Reviewing a nanobody against a bacterial DNA polymerase beta domain protein region

The target is a DNA polymerase beta domain protein region from Bacteria, possibly one domain of a longer protein: MRRDEVLAILTAHQDEIRAFGVRSLSLFGSVARDEAGPESDIDLLVEFDRPTGLFGLIRLKNFLSELLGRPVDLVTPDGLSDHVRDDALREAIRAA
The starting binder is a nanobody, numbered sequentially along the chain shown: EVQLVESGGGLVQAGGSLRLSCVASGITLSPILNAWYRQPPGNERDWVATIIRSQTVYADSVKGRFTVSRDNAKNTLYLQMNSLEPEDTATYYCWDRRYGIWGQGTLVTVSS

Folding the sequences together gives this model.
């Protein structure tokens, strides 16, 4: 998917996304760099505004994957290695 | 045989209108997610518009001028293009993301 399509879809559904307790959702990786093909997986960085367990993360991942029609790699900042975190933060684009 | 077939392209003067159609055969169009992309001459494919269930989203360059719609009874995706500009010249493709298939494209040429 192109970067602008992903951002437009996420913005249009931001109320549903925030209902999962999302403080921020940011796009990173090949889609954020606009280097992804239409069938690429989508890398998303999430921060929650409340404690969220593994099941909450899985529910959000499944919702986003259905919404975008592509597999979503949903991660928190603390779940990234230092090297990957630096790359993600450098390229991250706030989507919701 | 599974395919998407676009039609309705052609030559039109700036300020004109065209309606593109994309008919699916061998599959039913996804009732959830369909998109239009376009490829300007010598460029990569760019996103134009997407329909998700009943909600629509558009690229900034076409917002307010283009309207995407779907007729499930006809298994057809539409793109209504108004106030066409020379920059809209491209081959237009429909895409069903769930099946990962593209149409062959329909050429739209907008002359000044």
């Amino acid at each position: 998917m192109r970067r602008d399509e992903v951002l437009a879809i996420l913005t249009a559904h931001q109320d549903e996304i925030r209902a999962f307790g999302v403080r921020s959702l940011s796009l990173f990786g090949s889609v954020a760099r606009d280097e992804a093909g239409p069938e690429s997986d989508i890398d998303l960085l999430v921060e929650f505004d409340r404690p969220t367990g593994l099941f909450g993360l899985i529910r959000l991942k499944n919702f986003l994957s259905e919404l975008l029609g592509r597999p979503v790699d949903l991660v928190t900042p603390d779940g990234l290695s230092d090297h990957v975190r630096d790359d993600a933060l450098r390229e991250a684009i706030r989507a919701a | 045989e599974v395919q998407l077939v676009e039609s309705g392209g052609g030559l039109v003067q700036a300020g004109g209108s065209l309606r593109l159609s994309c008919v699916a055969s061998g599959i039913t169009l996804s009732p959830i997610l369909n998109a239009w992309y376009r490829q300007p001459p010598g460029n990569e494919r760019d996103w134009v518009a997407t329909i998700i269930r009943s909600q629509t989203v558009y690229a900034d360059s076409v917002k307010g001028r283009f309207t995407v719609s779907r007729d499930n009874a006809k298994n057809t995706l539409y793109l209504q293009m108004n106030s066409l500009e020379p920059e809209d010249t491209a081959t237009y493709y429909c895409w069903d993301r769930r099946y990962g298939i593209w149409g062959q494209g329909t050429l739209v040429t907008v002359s000044s």
Every structure and every outcome below comes from a structure prediction model, and none of it has been tested at the bench.

The first mutant carries Gly100Asp, a substitution in CDR3 of the starting design, which is the incumbent here. Relative to the incumbent, it is predicted to weaken the association with the target. Gly100 sits at the rim of the interface, only grazing the target's Glu39. Asp100 grazes the target's Pro38 instead, and away from the substitution the binder's Glu44 loses its salt bridge with the target's Arg2. Glycine has no side chain, so a likely reason is that this tight rim has little room for one. The starting design remains the incumbent.

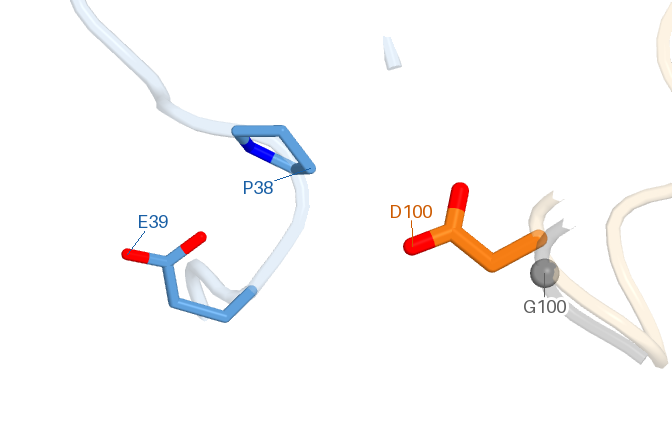
Gly100Asp in close-up, with the old side chain in gray, the new one in orange and target residues Pro38 and Glu39 in blue. Each close-up shows one of several predicted models, with close polar atoms joined by dashes; the discussion ignores those that don't recur across predictions.

The next mutant, Gln55Tyr, changes a CDR2 residue. For binding to the target, the substitution is predicted to be strongly detrimental. In the incumbent, Gln55 hydrogen-bonds to the backbone of the target's Ala12 and to the target's His13, and it also lies against His13. With Tyr55 the model settles on no reliable placement, so there are no new contacts to read. Tyrosine is still polar but much bulkier than glutamine, and that size is the probable problem. The incumbent is unchanged.

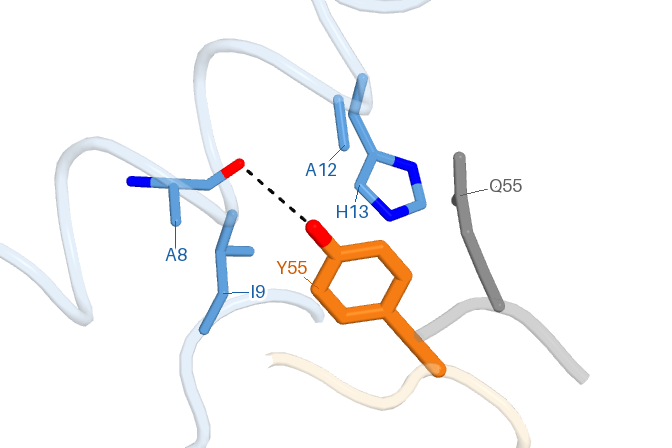
Gln55Tyr in close-up, with target residues Ala8, Ile9, Ala12 and His13.

Leu33Ile/Arg97Met pairs a CDR1 substitution with one in CDR3. Tried together, they make binding to the target drop sharply, per the model. Leu33 is only lightly in touch with the target's Leu67, Leu68 and Gly69. Arg97 does more: it lies against the target's Met1, Gly69 and Arg70 and forms a salt bridge with the target's Glu5. The mutant's pose is too uncertain to show what replaces these contacts. Methionine is uncharged and cannot keep the salt bridge, which may explain much of the loss, though the pair does not separate the two effects. The incumbent stays.

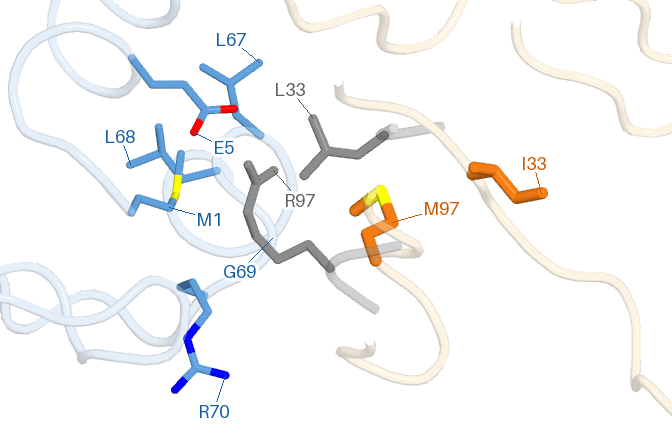
Arg97Met and Leu33Ile, laid onto the earlier design's pose, with target residues Met1, Glu5, Leu67, Leu68, Gly69 and Arg70.

Ile52Trp/Val57Tyr places two aromatic residues in CDR2. With both substitutions, the binder likely ranks far below the incumbent. Ile52 lies against the target's Ile9, and Val57 against the target's Ala8 and Ile9, so both are modest nonpolar side chains on a nonpolar stretch of helix. The model finds no dependable arrangement for the mutant. Both replacements are much larger, and crowding is a reasonable inference, but the trial cannot say which one matters more. The incumbent is retained.

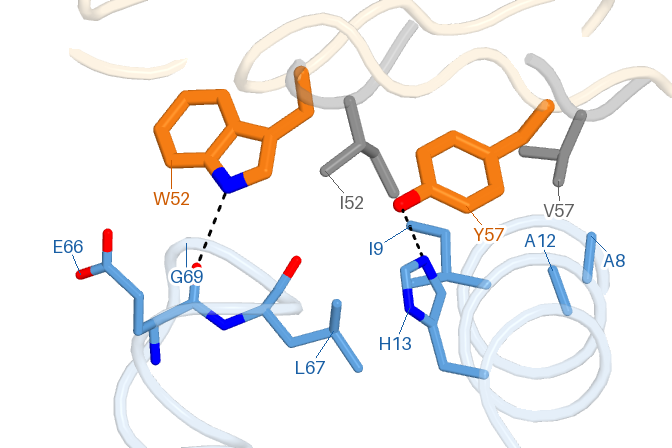
Val57Tyr and Ile52Trp in close-up, with target residues Ala8, Ile9, Ala12, His13, Glu66, Leu67 and Gly69.

Arg97Trp/Gly100Lys makes two substitutions in CDR3. This mutant is thought to be far less able to bind the target. Arg97 supplies the salt bridge to the target's Glu5, while Gly100 only skims the target's Glu39. No trustworthy pose emerges, so the fate of either contact is unknown. Tryptophan brings a large surface but no charge to pair with Glu5, a likely cost. The new lysine at position 100 could add its own, and the two remain tangled. The incumbent holds.

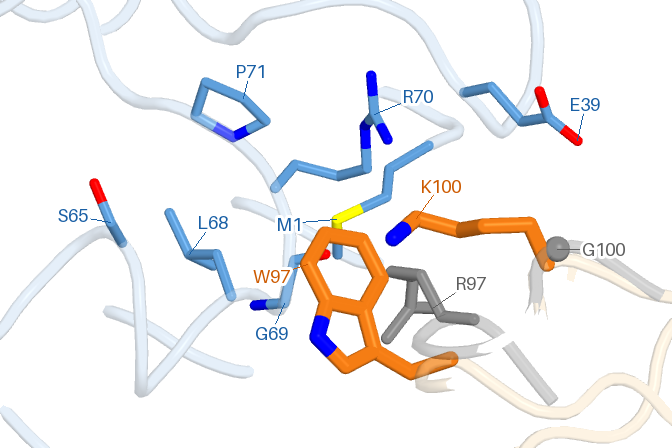
Arg97Trp and Gly100Lys, laid onto the earlier design's pose, with target residues Met1, Glu39, Ser65, Leu68, Gly69, Arg70 and Pro71.

Arg97Lys is a single substitution in CDR3. Relative to the incumbent, it is predicted to strengthen the association with the target. Lys97 keeps the salt bridge with the target's Glu5 and still rests against the target's Met1, while the arginine's contacts with the target's Gly69 and Arg70 disappear. The likely benefit is that the positive charge stays opposite Glu5 without being pressed against the like-charged Arg70. Because nothing else changes, the gain belongs to this substitution. The mutant becomes the incumbent.

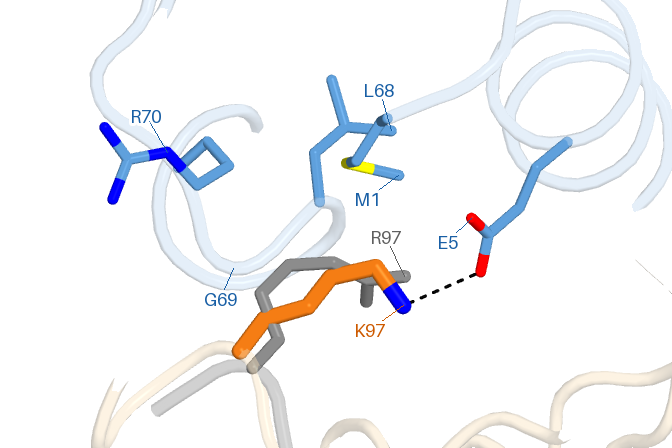
Arg97Lys in close-up, with target residues Met1, Glu5, Leu68, Gly69 and Arg70.

Leu33Pro/Gln55Thr joins a CDR1 substitution to one in CDR2. For binding to the target, the pair is predicted to be beneficial. Leu33 lies against the target's Leu68, whereas Pro33 lies against the neighboring Gly69. Thr55 keeps its contact with the target's His13 but gives up both of glutamine's hydrogen bonds. Meanwhile the binder's unedited Arg53 gains a salt bridge with the target's Glu16. That new pairing of opposite charges may outweigh the lost hydrogen bonds, but the improvement cannot be assigned to either substitution. The double mutant becomes the incumbent.

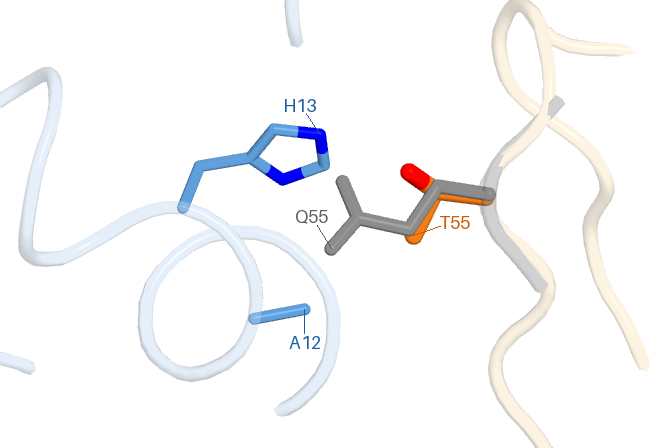
Gln55Thr in close-up, with target residues Ala12 and His13.

Lys97Tyr/Tyr99Asn again works in CDR3. Tried on the new incumbent, the pair makes binding to the target fall steeply, per the model. Tyr97 actually touches more of the target than Lys97 does: it lies against Met1, Glu5, Pro38, Gly69 and Arg70, hydrogen-bonds to Glu5, and makes a hydrogen bond to Arg70 through its own backbone. Thr50, Thr55 and Trp95 of the binder also pick up contacts, with the target's Glu5, His13 and Glu39 respectively. Against that, the salt bridge to Glu5 is gone, and the binder's Tyr37 loses its hydrogen bond to the backbone of Arg2 and its packing with Arg2 and Glu5. Residue 99 has no steady target contact before or after. The missing charge at position 97 is a plausible cause, and the mutant shows that a longer list of contacts need not mean a better predicted binder. The incumbent stands.

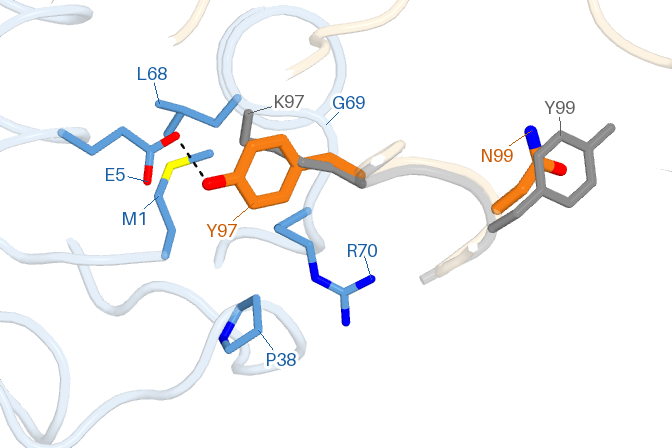
Lys97Tyr and Tyr99Asn in close-up, with target residues Met1, Glu5, Pro38, Leu68, Gly69 and Arg70.

Pro33Ala/Arg53Thr touches CDR1 and CDR2. With these substitutions, the binder likely ranks far below the incumbent. Pro33 loses its contact with the target's Gly69 when it becomes alanine, and Thr53 has no charge with which to hold the target's Glu16. Elsewhere, Tyr37 drops its hydrogen bond to the backbone of the target's Arg2, and Trp95 comes away from the target's Met1. The lost salt bridge is a likely contributor, but the smaller residue at position 33 may contribute too. The incumbent is kept.

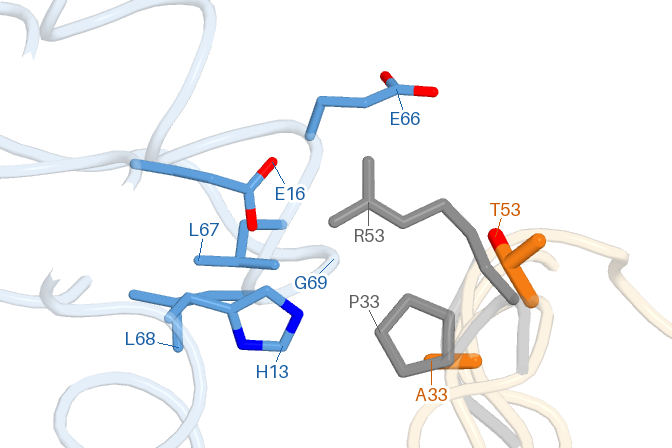
Arg53Thr and Pro33Ala in close-up, with target residues His13, Glu16, Glu66, Leu67, Leu68 and Gly69.

Ile32Arg/Pro33Glu puts two charged residues side by side in CDR1. The mutant is thought to be far less able to bind the target. Ile32 has no lasting target contact in the incumbent, while Pro33 rests against the target's Gly69. The model gives no clear view of where Arg32 and Glu33 go. Charge is a poor match for the nonpolar surface around Leu67, Leu68 and Gly69, which may be why the pair fails, though neither substitution can be singled out. The incumbent is unchanged.

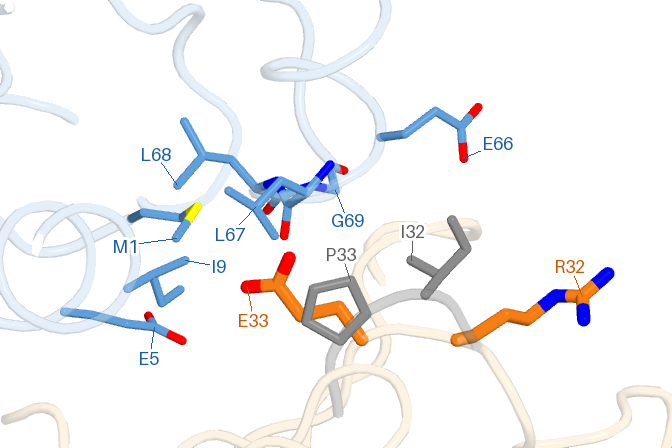
Pro33Glu and Ile32Arg, laid onto the earlier design's pose, with target residues Met1, Glu5, Ile9, Glu66, Leu67, Leu68 and Gly69.

Pro33Gln/Lys97Tyr combines a CDR1 substitution with one in CDR3. Relative to the incumbent, it is predicted to weaken the association with the target greatly. The starting contacts are Pro33 against the target's Gly69, and Lys97 against Met1 and Gly69 with its salt bridge to Glu5. The mutant's placement is unresolved, so its contacts cannot be compared. As before, tyrosine at position 97 removes the positive charge that faces Glu5, a likely part of the loss; the share due to Gln33 is unknown. The incumbent remains.

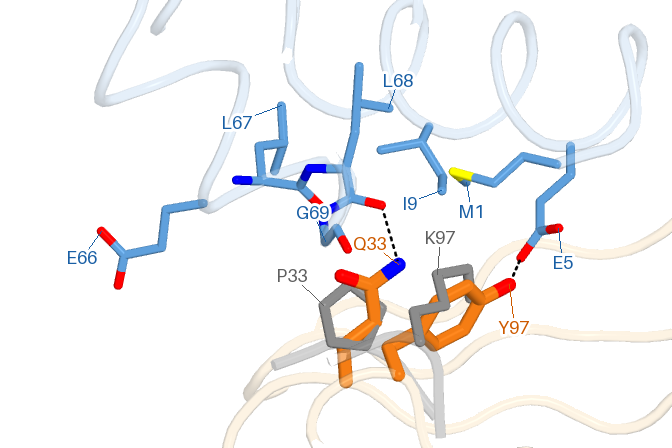
Lys97Tyr and Pro33Gln in close-up, with target residues Met1, Glu5, Ile9, Glu66, Leu67, Leu68 and Gly69.

Arg98Glu/Gly100Arg alters the charge pattern of CDR3. For binding to the target, the pair is predicted to be strongly detrimental. Arg98 only brushes the target's Gly69, and Glu98 reaches nothing consistently. Arg100 ends up close to the target's Arg70, where two positive charges probably repel. Tyr37 also loses its hydrogen bond to the backbone of the target's Arg2 and its packing with Arg2 and Glu5. The two substitutions are not separated. The incumbent carries on.

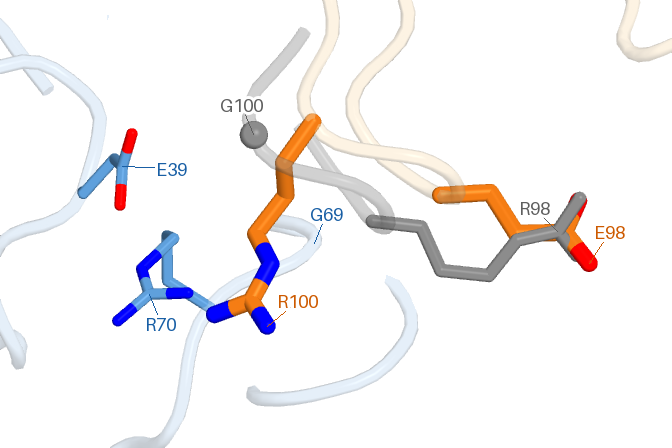
Gly100Arg and Arg98Glu in close-up, with target residues Glu39, Gly69 and Arg70.

Ile52Leu/Trp95Ile changes one nonpolar residue in CDR2 and one in CDR3. Tried together, they make binding to the target drop, per the model. The binder adopts a different pose: Leu52 lies against the target's Phe63, Glu66 and Leu67 instead of Ile9, and Ile95 has no steady contact where Trp95 covered the target's Met1 and Pro38. Isoleucine is smaller than tryptophan and may simply cover too little there, but the shifted pose and the paired changes leave the cause open. The incumbent stays in place.

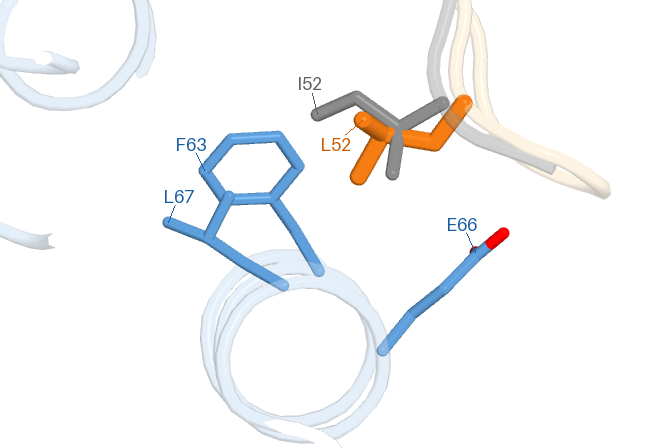
Ile52Leu in close-up, with the old binder laid onto the new pose and target residues Phe63, Glu66 and Leu67.

Ile32Gly/Ile52Val trims one side chain in CDR1 and another in CDR2. With both, the binder likely ranks above the incumbent. Gly32 comes just within reach of the target's Glu66, where Ile32 had no steady contact. Val52 lies against the target's Leu67 rather than Ile9, and the binder's Val57 now covers Ile9. Thr50 also packs with the target's Glu5, and Thr55 gains a hydrogen bond to the target's His13. Smaller side chains may let their neighbors settle better, but the credit is shared between the two. This mutant becomes the incumbent.

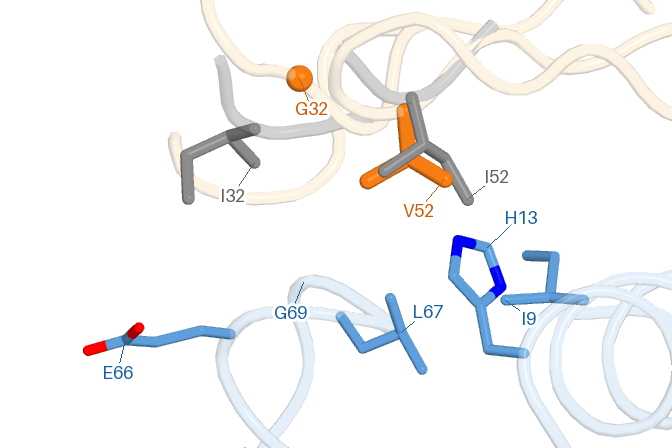
Ile52Val and Ile32Gly in close-up, with target residues Ile9, His13, Glu66, Leu67 and Gly69.

Thr55Ile is a single substitution in CDR2. The mutant is thought to be far less able to bind the target. Thr55 hydrogen-bonds to the target's His13 and lies against it; Ile55 sits against the target's Asn62 and Phe63 instead. Val52 loses the target's Leu67, and Arg53 loses its salt bridge with the target's Glu16. Isoleucine's side chain cannot form hydrogen bonds, which likely explains why His13 is given up. The incumbent holds its place.

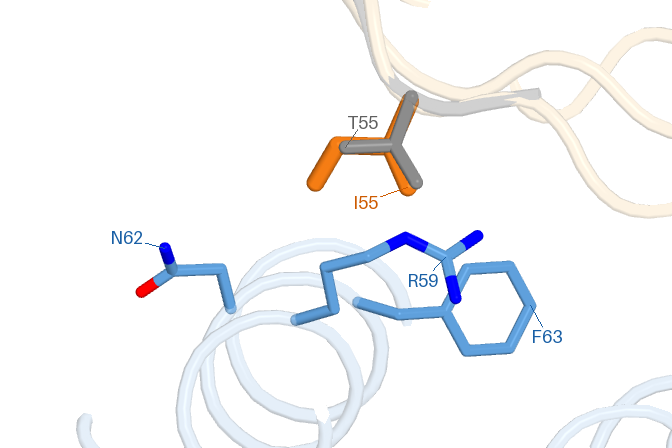
Thr55Ile in close-up, with the old binder laid onto the new pose and target residues Arg59, Asn62 and Phe63.

Ala35Leu/Arg53Leu adds a larger side chain in CDR1 and removes a charge in CDR2. Relative to the incumbent, it is predicted to weaken the association with the target greatly. Ala35 only skirts the target's Glu5, while Arg53 holds the target's Glu16 in a salt bridge. No firm pose is available for the mutant. Leucine cannot replace that charge pairing, a likely part of the loss, although the bulk added at position 35 may matter as well. The incumbent is not replaced.

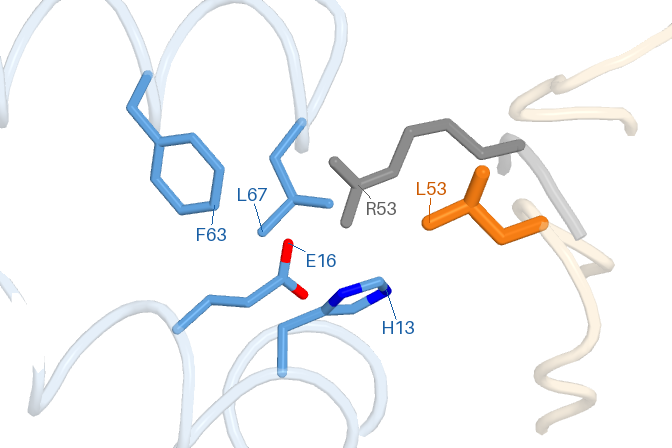
Arg53Leu in close-up, with target residues His13, Glu16, Phe63 and Leu67.

The best design overall is therefore the Ile32Gly/Ile52Val mutant, which also carries Leu33Pro, Gln55Thr and Arg97Lys. It is predicted to bind far better than the starting design, and its modelled interface is confident: EVQLVESGGGLVQAGGSLRLSCVASGITLSPGPNAWYRQPPGNERDWVATIVRSTTVYADSVKGRFTVSRDNAKNTLYLQMNSLEPEDTATYYCWDKRYGIWGQGTLVTVSS

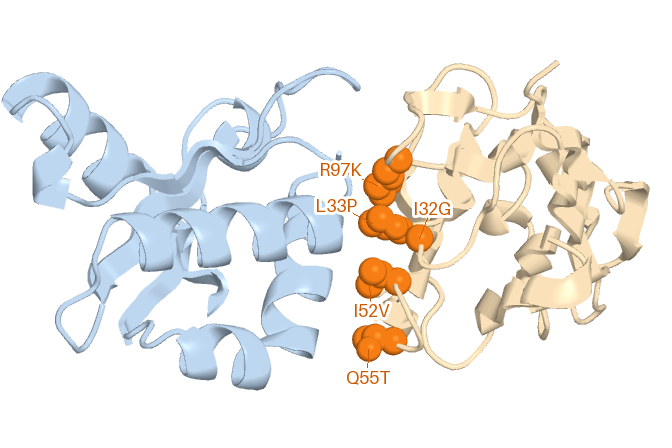
The whole final complex, with the target in pale blue, the binder in pale orange and the side chains that differ from the start as orange spheres.

Taken together, the predictions favor a binder that answers this target's charges and keeps its side chains modest in size. Position 97 wants a positive charge opposite the target's Glu5. Lysine is favored over arginine on its own evidence, while methionine, tryptophan and tyrosine all fare far worse, though always beside another substitution. Position 53 appears to want arginine for Glu16; threonine and leucine both lose, again in pairs. Position 55 favors a small polar residue beside His13, since tyrosine and isoleucine each fail alone, although threonine's own gain comes in a pair. Position 52 seems to suit valine, with leucine and tryptophan losing in company. Valine at 57 and tryptophan at 95 look worth keeping for their nonpolar contacts, but each was challenged only once, in a pair. In CDR1, glycine at 32 and proline at 33 belong to improved pairs, so their separate worth is unsettled. Position 100 is best left as glycine: aspartate loses alone, and lysine and arginine lose in pairs. The framework residues Tyr37, Asp46 and Trp47 contact the target's N-terminal segment around Arg2 and Glu5; they were never varied, so keeping them rests on their modelled contacts alone. The main things to avoid are losing the charges that face Glu5 and Glu16, placing bulky aromatics at 52, 55 or 57, and bringing positive charge up to Arg70.